Reshaping a nanobody against adenosylmethionine decarboxylase

The surface covered by this nanobody, on a betaproteobacterial adenosylmethionine decarboxylase, consisted of a helix bearing both positive and negative charges, the loop and strand after it, and part of a second helix. All structures and binding effects described here came from calculation, with no laboratory measurement.

Target sequence: MDDTGYHYIIDMKVRSAAVLNSPLLLQRIFDEALLSFTVLKSDYFQFSGGGEGVTGFFLLSESHCSYHTYPENNYIAIDVFTCGKDPGNIAAILAKSLDAVTYNSRYILRGSKQAGLVMQQNKFAALTS

Starting nanobody: EVQLVESGGGLVQPGGSLRLSCAASGRTESIYIVGWFRQAPGKGRELVASISRETGRTYYPDSVEGRFTISRDNAKRMVYLQMNSLRAEDTAVYYCAAKALDYPANEYAYWGQGTQVTVSS

Folding the sequences together gives this model.
């Protein structure tokens, strides 16, 4: 049985900090972005004090999606992990809904085959030296 | 709050078409996703189409992809389900349901009473 999954790691700068401290709006934006997935459960936690933010998650039948916001930096960190279904344009969809200025999206493959591989060094340091 | 009323159900022959309508009333500005569900006797409810009110993005499960089309008319507070190439297994009660800003994100908070669709010769 193929248990390969796609784990998207997305970093996003957004135009307005207001959405990043609006947990109900964030949950709805992500729910809409996840329209093609089955959401089993979701929740969030809003942090208080200066530099507030929201951490939220969605448990999917296909695995999970989560986010953590930093309104003080106009920044949101996003994880989308899905098995058997490539979420495709999820970063672009979220970028449009969140009014992103810039974003970076990359993914890694997950699965039982990956557990047999030798641990790899960080190639980014080699490229910048 | 929000009330949803379905219409357009009926009896149709295999291969035929029907268009279902969902009229929304009340505080409809809070609605952000509308879905059509169906429930055959002895089965659970199954999502067959959904649409984002704001963006118009749609989703269909494989069982109806290419045969069903969901659309909306926000000015008229209407959502439609065009059902083509109907099969006997499409026989079910069809429900319109909505997600709204004043309820938890992953839940359809508002449901219509349903409309019967029967596909038989």
């Amino acid at each position: 049985m193929d248990d390969t999954g796609y784990h998207y790691i997305i970093d996003m700068k957004v135009r307005s900090a207001a959405v990043l401290n609006s947990p109900l709006l964030l949950q709805r934006i992500f729910d809409e972005a996840l329209l093609s997935f089955t959401v089993l459960k979701s929740d969030y936690f809003q942090f208080s004090g200066g530099g507030e933010g929201v951490t939220g998650f969605f448990l999917l039948s296909e695995s999970h999606c989560s986010y953590h916001t930093y309104p003080e930096n106009n920044y949101i960190a996003i994880d989308v992990f899905t098995c058997g279904k490539d979420p495709g344009n999820i970063a672009a969809i979220l970028a449009k809904s969140l009014d992103a200025v810039t974003y970076n999206s990359r993914y890694i493959l997950r699965g039982s085959k990956q557990a047999g591989l030798v641990m790899q060094q960080n190639k980014f340091a080699a490229l910048t030296s | 709050e929000v009330q949803l009323v379905e219409s357009g159900g009926g009896l149709v022959q295999p291969g035929g078409s029907l268009r279902l309508s969902c009229a929304a009333s009340g505080r409809t500005e809070s609605i952000y996703i509308v879905g059509w569900f169906r429930q055959a006797p002895g089965k659970g409810r199954e999502l067959v189409a959904s649409i984002s009110r704001e963006t118009g993005r749609t989703y269909y499960p494989d069982s109806v992809e290419g045969r069903f089309t969901i659309s909306r008319d926000n000015a008229k507070r209407m959502v439609y389900l065009q059902m083509n190439s109907l099969r006997a297994e499409d026989t079910a009660v069809y429900y319109c349901a909505a997600k709204a800003l004043d309820y938890p994100a992953n839940e359809y908070a508002y449901w219509g009473q349903g409309t019967q669709v029967t596909v038989s010769s």

Numbering runs sequentially along each chain, without an antibody scheme. The target's first helix presented Arg28, Asp31 and Glu32, and its loop offered Leu35, Ser36 and Val39. Each mutant was built on the baseline, the best design up to that point. Substitutions always refer to the nanobody.

1. Y32D and K99Y replaced two partners of the target's Asp31: Tyr32 in CDR1 hydrogen-bonded to it and also lay against Arg28, while Lys99 in CDR3 formed a salt bridge with it. Predicted binding was sharply reduced, and no reliable pose emerged. Removing a positive charge and adding a negative one beside Asp31 was probably unfavorable.

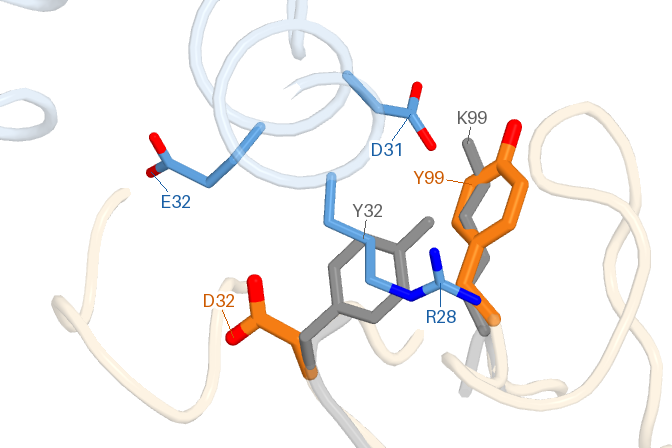
Y32D and K99Y overlaid on the earlier pose near target Arg28, Asp31 and Glu32, with old side chains gray, new ones orange and target residues blue. Here and below, any dashes link polar atoms that lie close in one sampled model; a bond that most other predictions lack is treated as absent in the text.

2. Y32V and L101P altered Tyr32 and CDR3's Leu101, both of which rested against the target's Arg28. The predicted effect was strongly negative, leaving the binding geometry uncertain. Valine lacks the ring's reach, and proline may have distorted the loop.

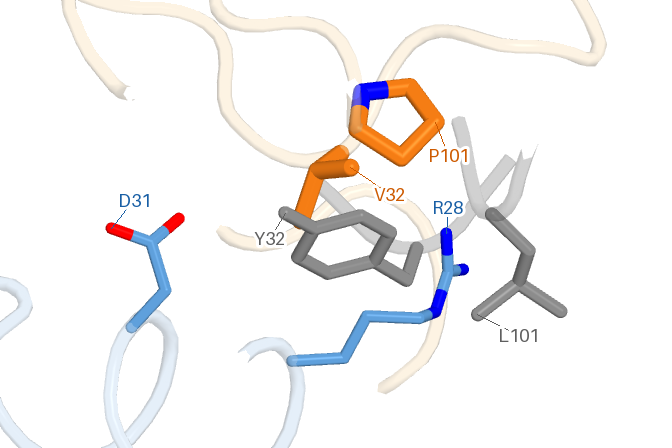
Y32V and L101P beside target Arg28 and Asp31.

3. T55Q lengthened a CDR2 residue that hydrogen-bonded to the target's Glu32, and N106G removed a CDR3 side chain touching Val39. The modelled interface improved, making this the baseline. Gln55 reached Lys96 and hydrogen-bonded to Ser97 on the target's second helix, while the backbones of Gly106 and Ala105 bonded to target Asp31 and Ser42, respectively. These gains apparently outweighed a lost salt bridge between the nanobody's Arg57 and Glu32.

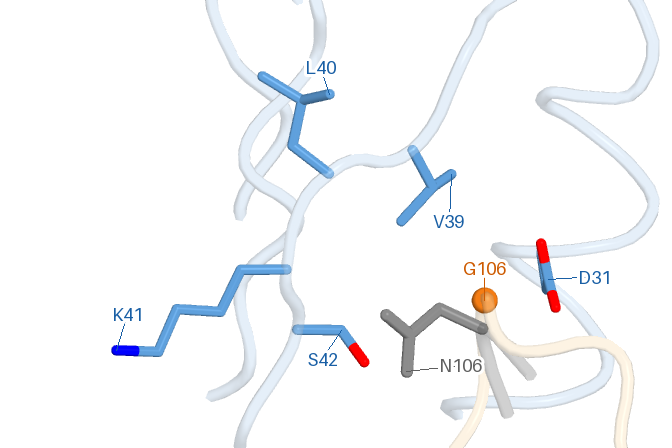
N106G with target Asp31 and the stretch from Val39 to Ser42.

4. T58I and Y59T changed neighbors in CDR2: Thr58 grazed the target's Leu35, and Tyr59 covered Leu35 and Ser36. Predicted affinity decreased. Both replacements kept those partners, but threonine may have covered them less fully, and Gln55 slipped away from target Lys96.

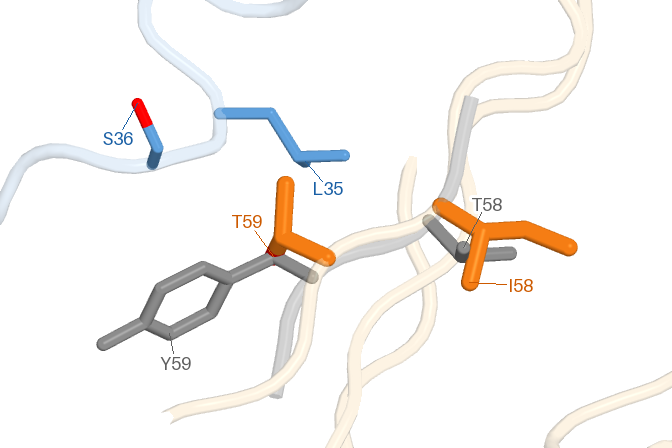
T58I and Y59T near target Leu35 and Ser36.

5. S52D and Y59Q replaced CDR2's Ser52, which sat against the target's Glu32, and the tyrosine over Leu35 and Ser36. The modelled interface deteriorated badly. Gln59 still touched both loop residues, but Asp52 brought a negative charge close to Glu32, making repulsion a likely contributor.

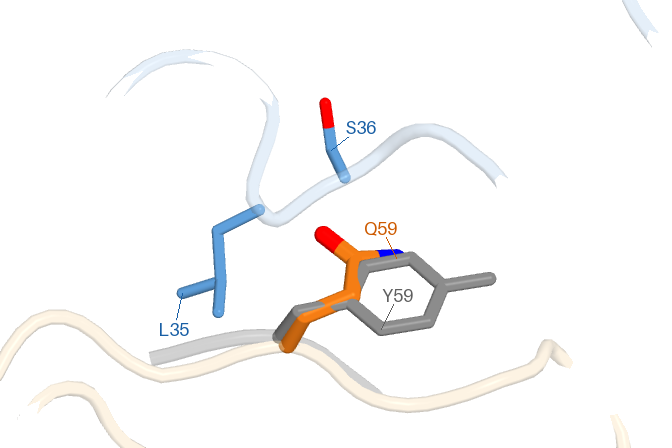
Y59Q beside target Leu35 and Ser36.

6. Y32G stripped away the ring spanning the target's Arg28, Asp31 and Glu32, while A105V enlarged an alanine nestled against target Gln27, Asp31 and Phe58. The pair was predicted to be highly damaging and yielded no trustworthy complex. Lost aromatic contact or crowding by the branched valine could have been responsible.

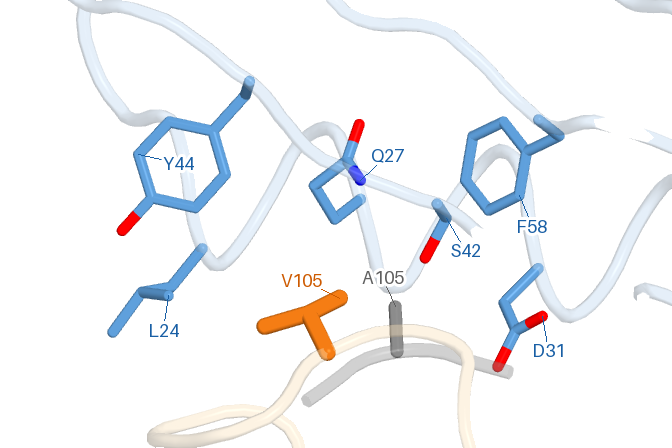
A105V among target Leu24, Gln27, Asp31, Ser42, Tyr44 and Phe58.

7. A100S and L101E changed CDR3's Ala100, which had no lasting target contact, and the leucine against the target's Arg28. Predicted binding was improved, and both substitutions joined the baseline. Glu101 preserved the contact with Arg28 and added a salt bridge. Ser100 still had no steady partner, so charge pairing was the likelier explanation, although neither change was tested alone.

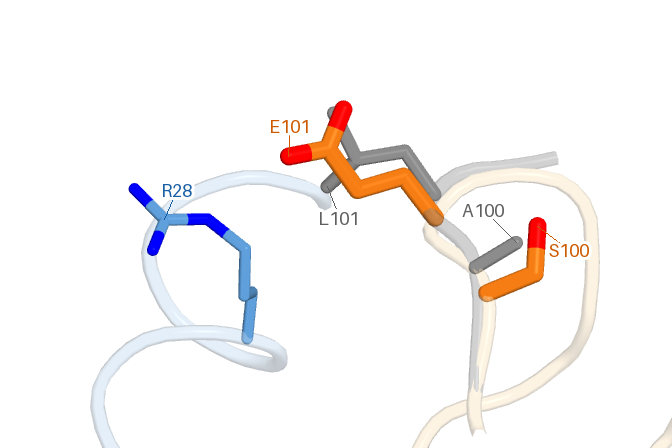
A100S and L101E near target Arg28.

8. S52Y and R53N replaced the serine tucked against the target's Glu32 and Leu35, and a CDR2 arginine close to the similarly charged Arg28. Predicted affinity fell steeply, and the nanobody could not be placed with confidence. Tyrosine may have been too bulky for the serine's niche, overwhelming any relief from repulsion.

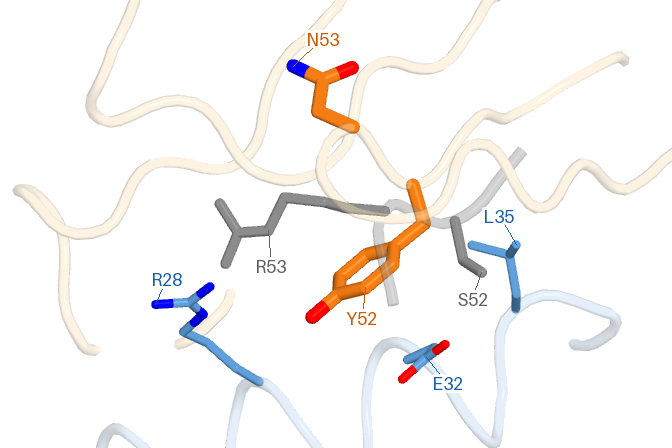
S52Y and R53N with target Arg28, Glu32 and Leu35.

9. Y59N shortened the residue over the target's Leu35 and Ser36, and G106K added a side chain to the glycine whose backbone bonded to Asp31. The predicted effect was markedly negative. Asn59 kept its partners and Lys106 touched target Val39, Leu40 and Lys41, but the backbone bonds to Asp31 and Ser42 disappeared. The lysine may have displaced CDR3.

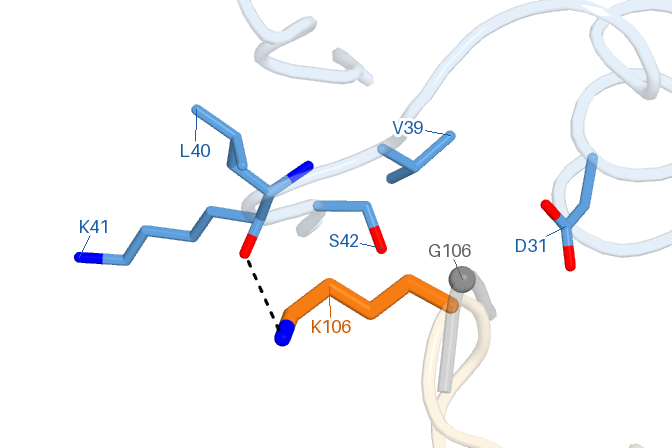
G106K with target Asp31 and the stretch from Val39 to Ser42.

10. Q55T and G106N restored the starting residues where Gln55 contacted the target's Lys96 and Ser97, and Gly106 bonded to Asp31. Predicted binding was greatly reduced. Thr55 returned to target Glu32 and Asn106 to Val39, giving up the newer contacts. This supported the value of Gln55 and Gly106 as a pair without separating their roles.

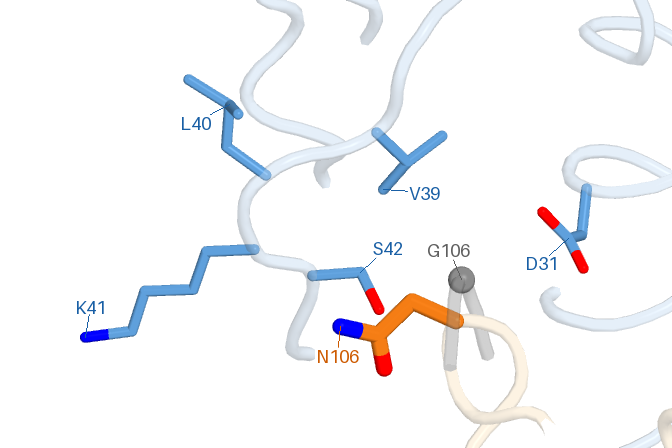
G106N near target Asp31, Val39, Leu40, Lys41 and Ser42.

11. Y32F removed the hydroxyl from the tyrosine hydrogen-bonded to the target's Asp31, and R53Y replaced the arginine near Arg28. The substitutions were predicted to be tolerated, with essentially no change, so the baseline stayed. Phe32 lost the hydrogen bond but still covered target Arg28, Asp31 and Glu32, while Tyr53 only brushed Glu32. The ring seemed more important than its hydroxyl, unless the second change masked a cost.

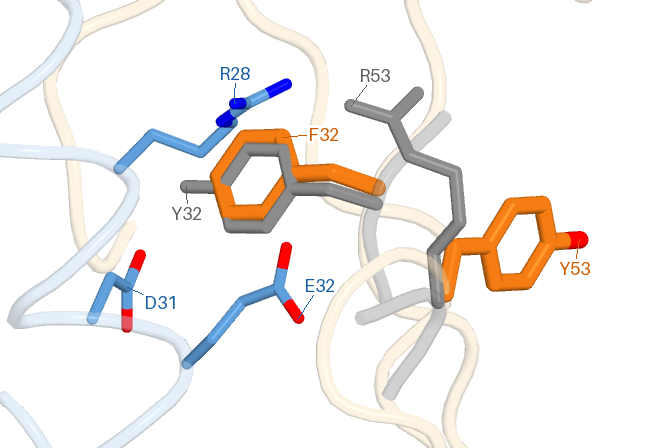
Y32F and R53Y beside target Arg28, Asp31 and Glu32.

12. Y32E put an acid in place of that same ring, and S50V changed a CDR2 serine at the fringe of the target's Leu35. The modelled interface deteriorated severely. Val50 leaned on Leu35 and Glu32 of the nanobody formed a salt bridge with target Arg28, but it no longer contacted the target's Asp31 and Glu32. One charge pair apparently could not replace broad aromatic coverage.

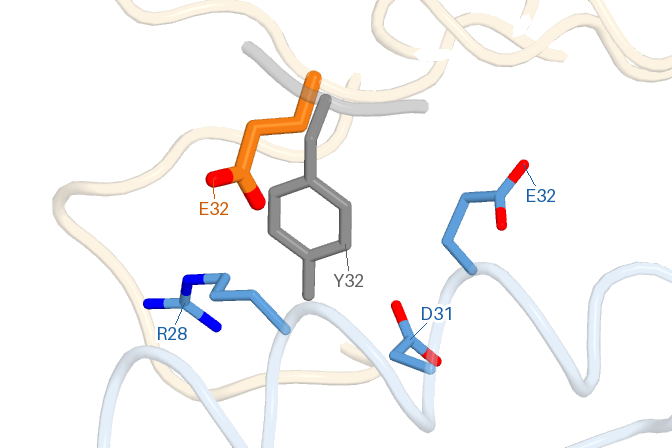
Y32E facing target Arg28, Asp31 and Glu32.

13. Y32R and E54K introduced positive charges at Tyr32, on the target's charged helix, and at CDR2's Glu54, which touched target Glu32 and bonded to it through the backbone. Predicted affinity decreased drastically, with no dependable pose. Despite the nearby acids, both new side chains risked repulsion from the target's Arg28, and the ring was again missing.

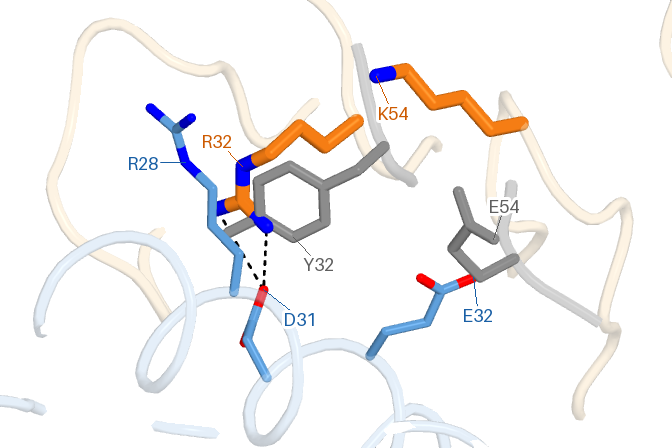
Y32R and E54K near target Arg28, Asp31 and Glu32.

14. T58G and A105G trimmed the nanobody's Thr58, at the edge of target Leu35, and Ala105, which contacted target Gln27, Asp31 and Phe58. This was predicted to be very damaging. Gly58 had no steady contact, and Gly105 retained only its backbone bond to target Ser42. Lost packing and looser loops were plausible causes.

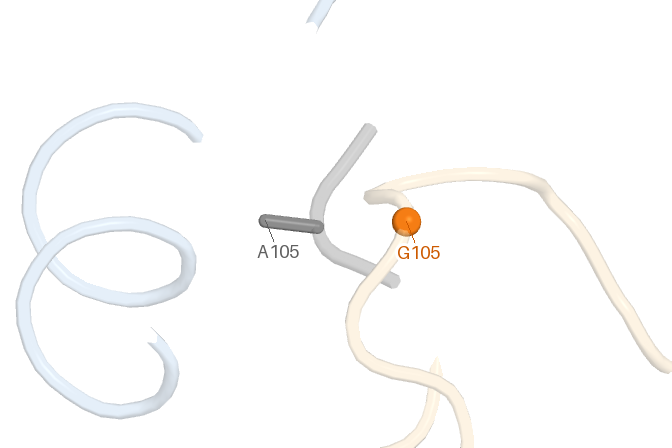
A105G, with the old binder superimposed on the new pose and no target residue near enough to draw.

15. R53T and K99H replaced the arginine near the target's Arg28 and the lysine paired with Asp31. Predicted binding was much reduced. Thr53 made no persistent contact, and His99 scarcely reached Asp31. Histidine is shorter and mostly neutral, so the missing salt bridge was the likely problem.

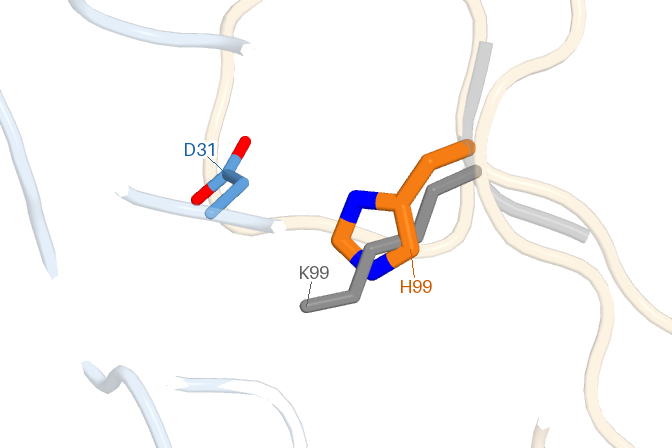
K99H beside target Asp31.

16. R57I changed a CDR2 arginine that bonded to the target's Glu32 backbone and lay against Leu35 and Ile93, while A105G again removed the methyl by Gln27, Asp31 and Phe58. The predicted effect was heavily negative. Ile57 kept the hydrophobic contacts but lost the hydrogen bond, and Gly105 only skimmed target Gln27 and Ser42. With Gly106's bond to Asp31 also gone, both loops probably suffered.

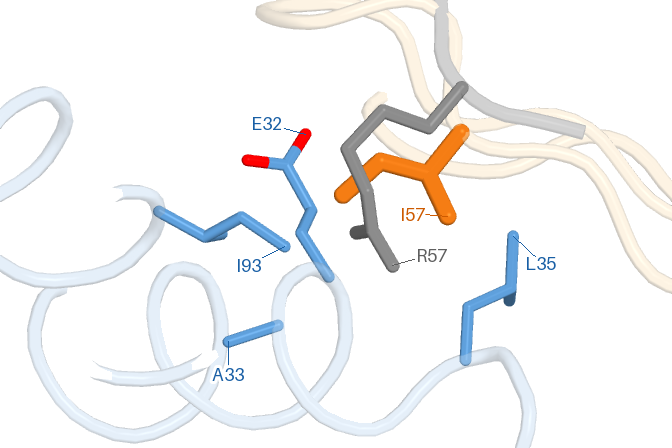
R57I among target Glu32, Ala33, Leu35 and Ile93.

17. E54W replaced the glutamate against the target's Glu32, and A105N the alanine whose backbone bonded to Ser42. Predicted affinity increased, and this mutant became the baseline. Trp54 kept the backbone bond to Glu32 and spread across both it and Arg28. Asn105 gave up alanine's packing but added a backbone-to-backbone bond with Ser42, and Gly106 switched from Asp31 to Ser42. Broader helix coverage, one fewer acid near Glu32 and closer strand pairing may all have helped.

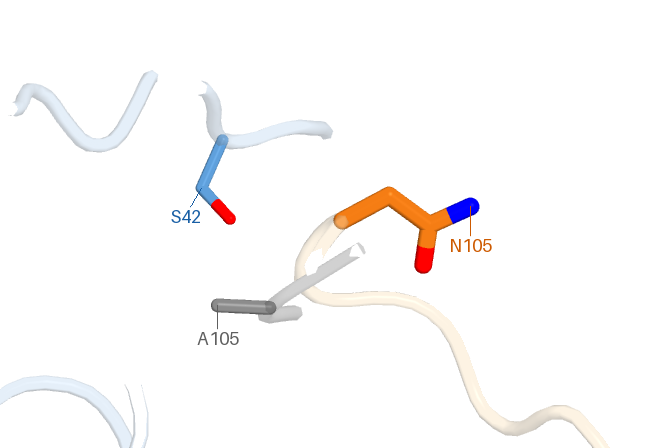
A105N beside target Ser42, with the old binder superimposed on the new pose.

18. R57Y replaced the arginine now bonded to the backbone of target Glu32 and Ala33, and G106Q the glycine bonded to Ser42. The modelled interface deteriorated substantially. Tyr57 touched target Glu32 and Ile93, and Gln106 hydrogen-bonded to Gln27 and Ser42. However, both Arg57 and Gln55 bonds to the helix backbone were lost, which probably outweighed the new contacts.

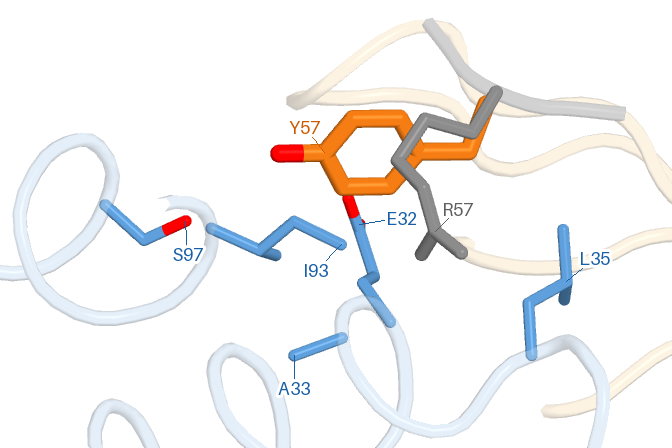
R57Y with target Glu32, Ala33, Leu35, Ile93 and Ser97.

The best design was mutant 17, carrying E54W, T55Q, A100S, L101E, A105N and N106G. Its interface was modelled with confidence, and its predicted binding was far better than at the start.

Final nanobody: EVQLVESGGGLVQPGGSLRLSCAASGRTESIYIVGWFRQAPGKGRELVASISRWQGRTYYPDSVEGRFTISRDNAKRMVYLQMNSLRAEDTAVYYCAAKSEDYPNGEYAYWGQGTQVTVSS

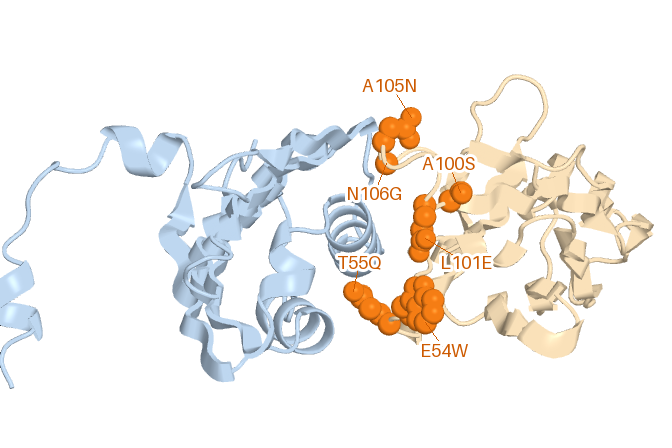
The final complex, with the target pale blue, the nanobody pale orange and side chains differing from the start shown as orange spheres.

Because substitutions came in pairs, single-position preferences remained inferences. On the target's charged helix, the predictions favored aromatic cover from nanobody positions 32 and 54, with Lys99 opposite target Asp31 and Glu101 opposite Arg28. In CDR2, they favored a small, neutral residue at 52, Tyr59 over target Leu35 and Ser36, and the long hydrogen-bond donors Gln55 and Arg57 reaching the helix backbone, with Gln55 also meeting Ser97. In CDR3, they favored Asn105 and Gly106, whose backbones bonded to the target's Ser42.

The changes to avoid, according to these predictions, were small or charged residues at 32, acid or bulk at 52, shorter side chains at 59, loss of Arg57 or Lys99, glycine or valine at 105, and larger residues in place of Gly106.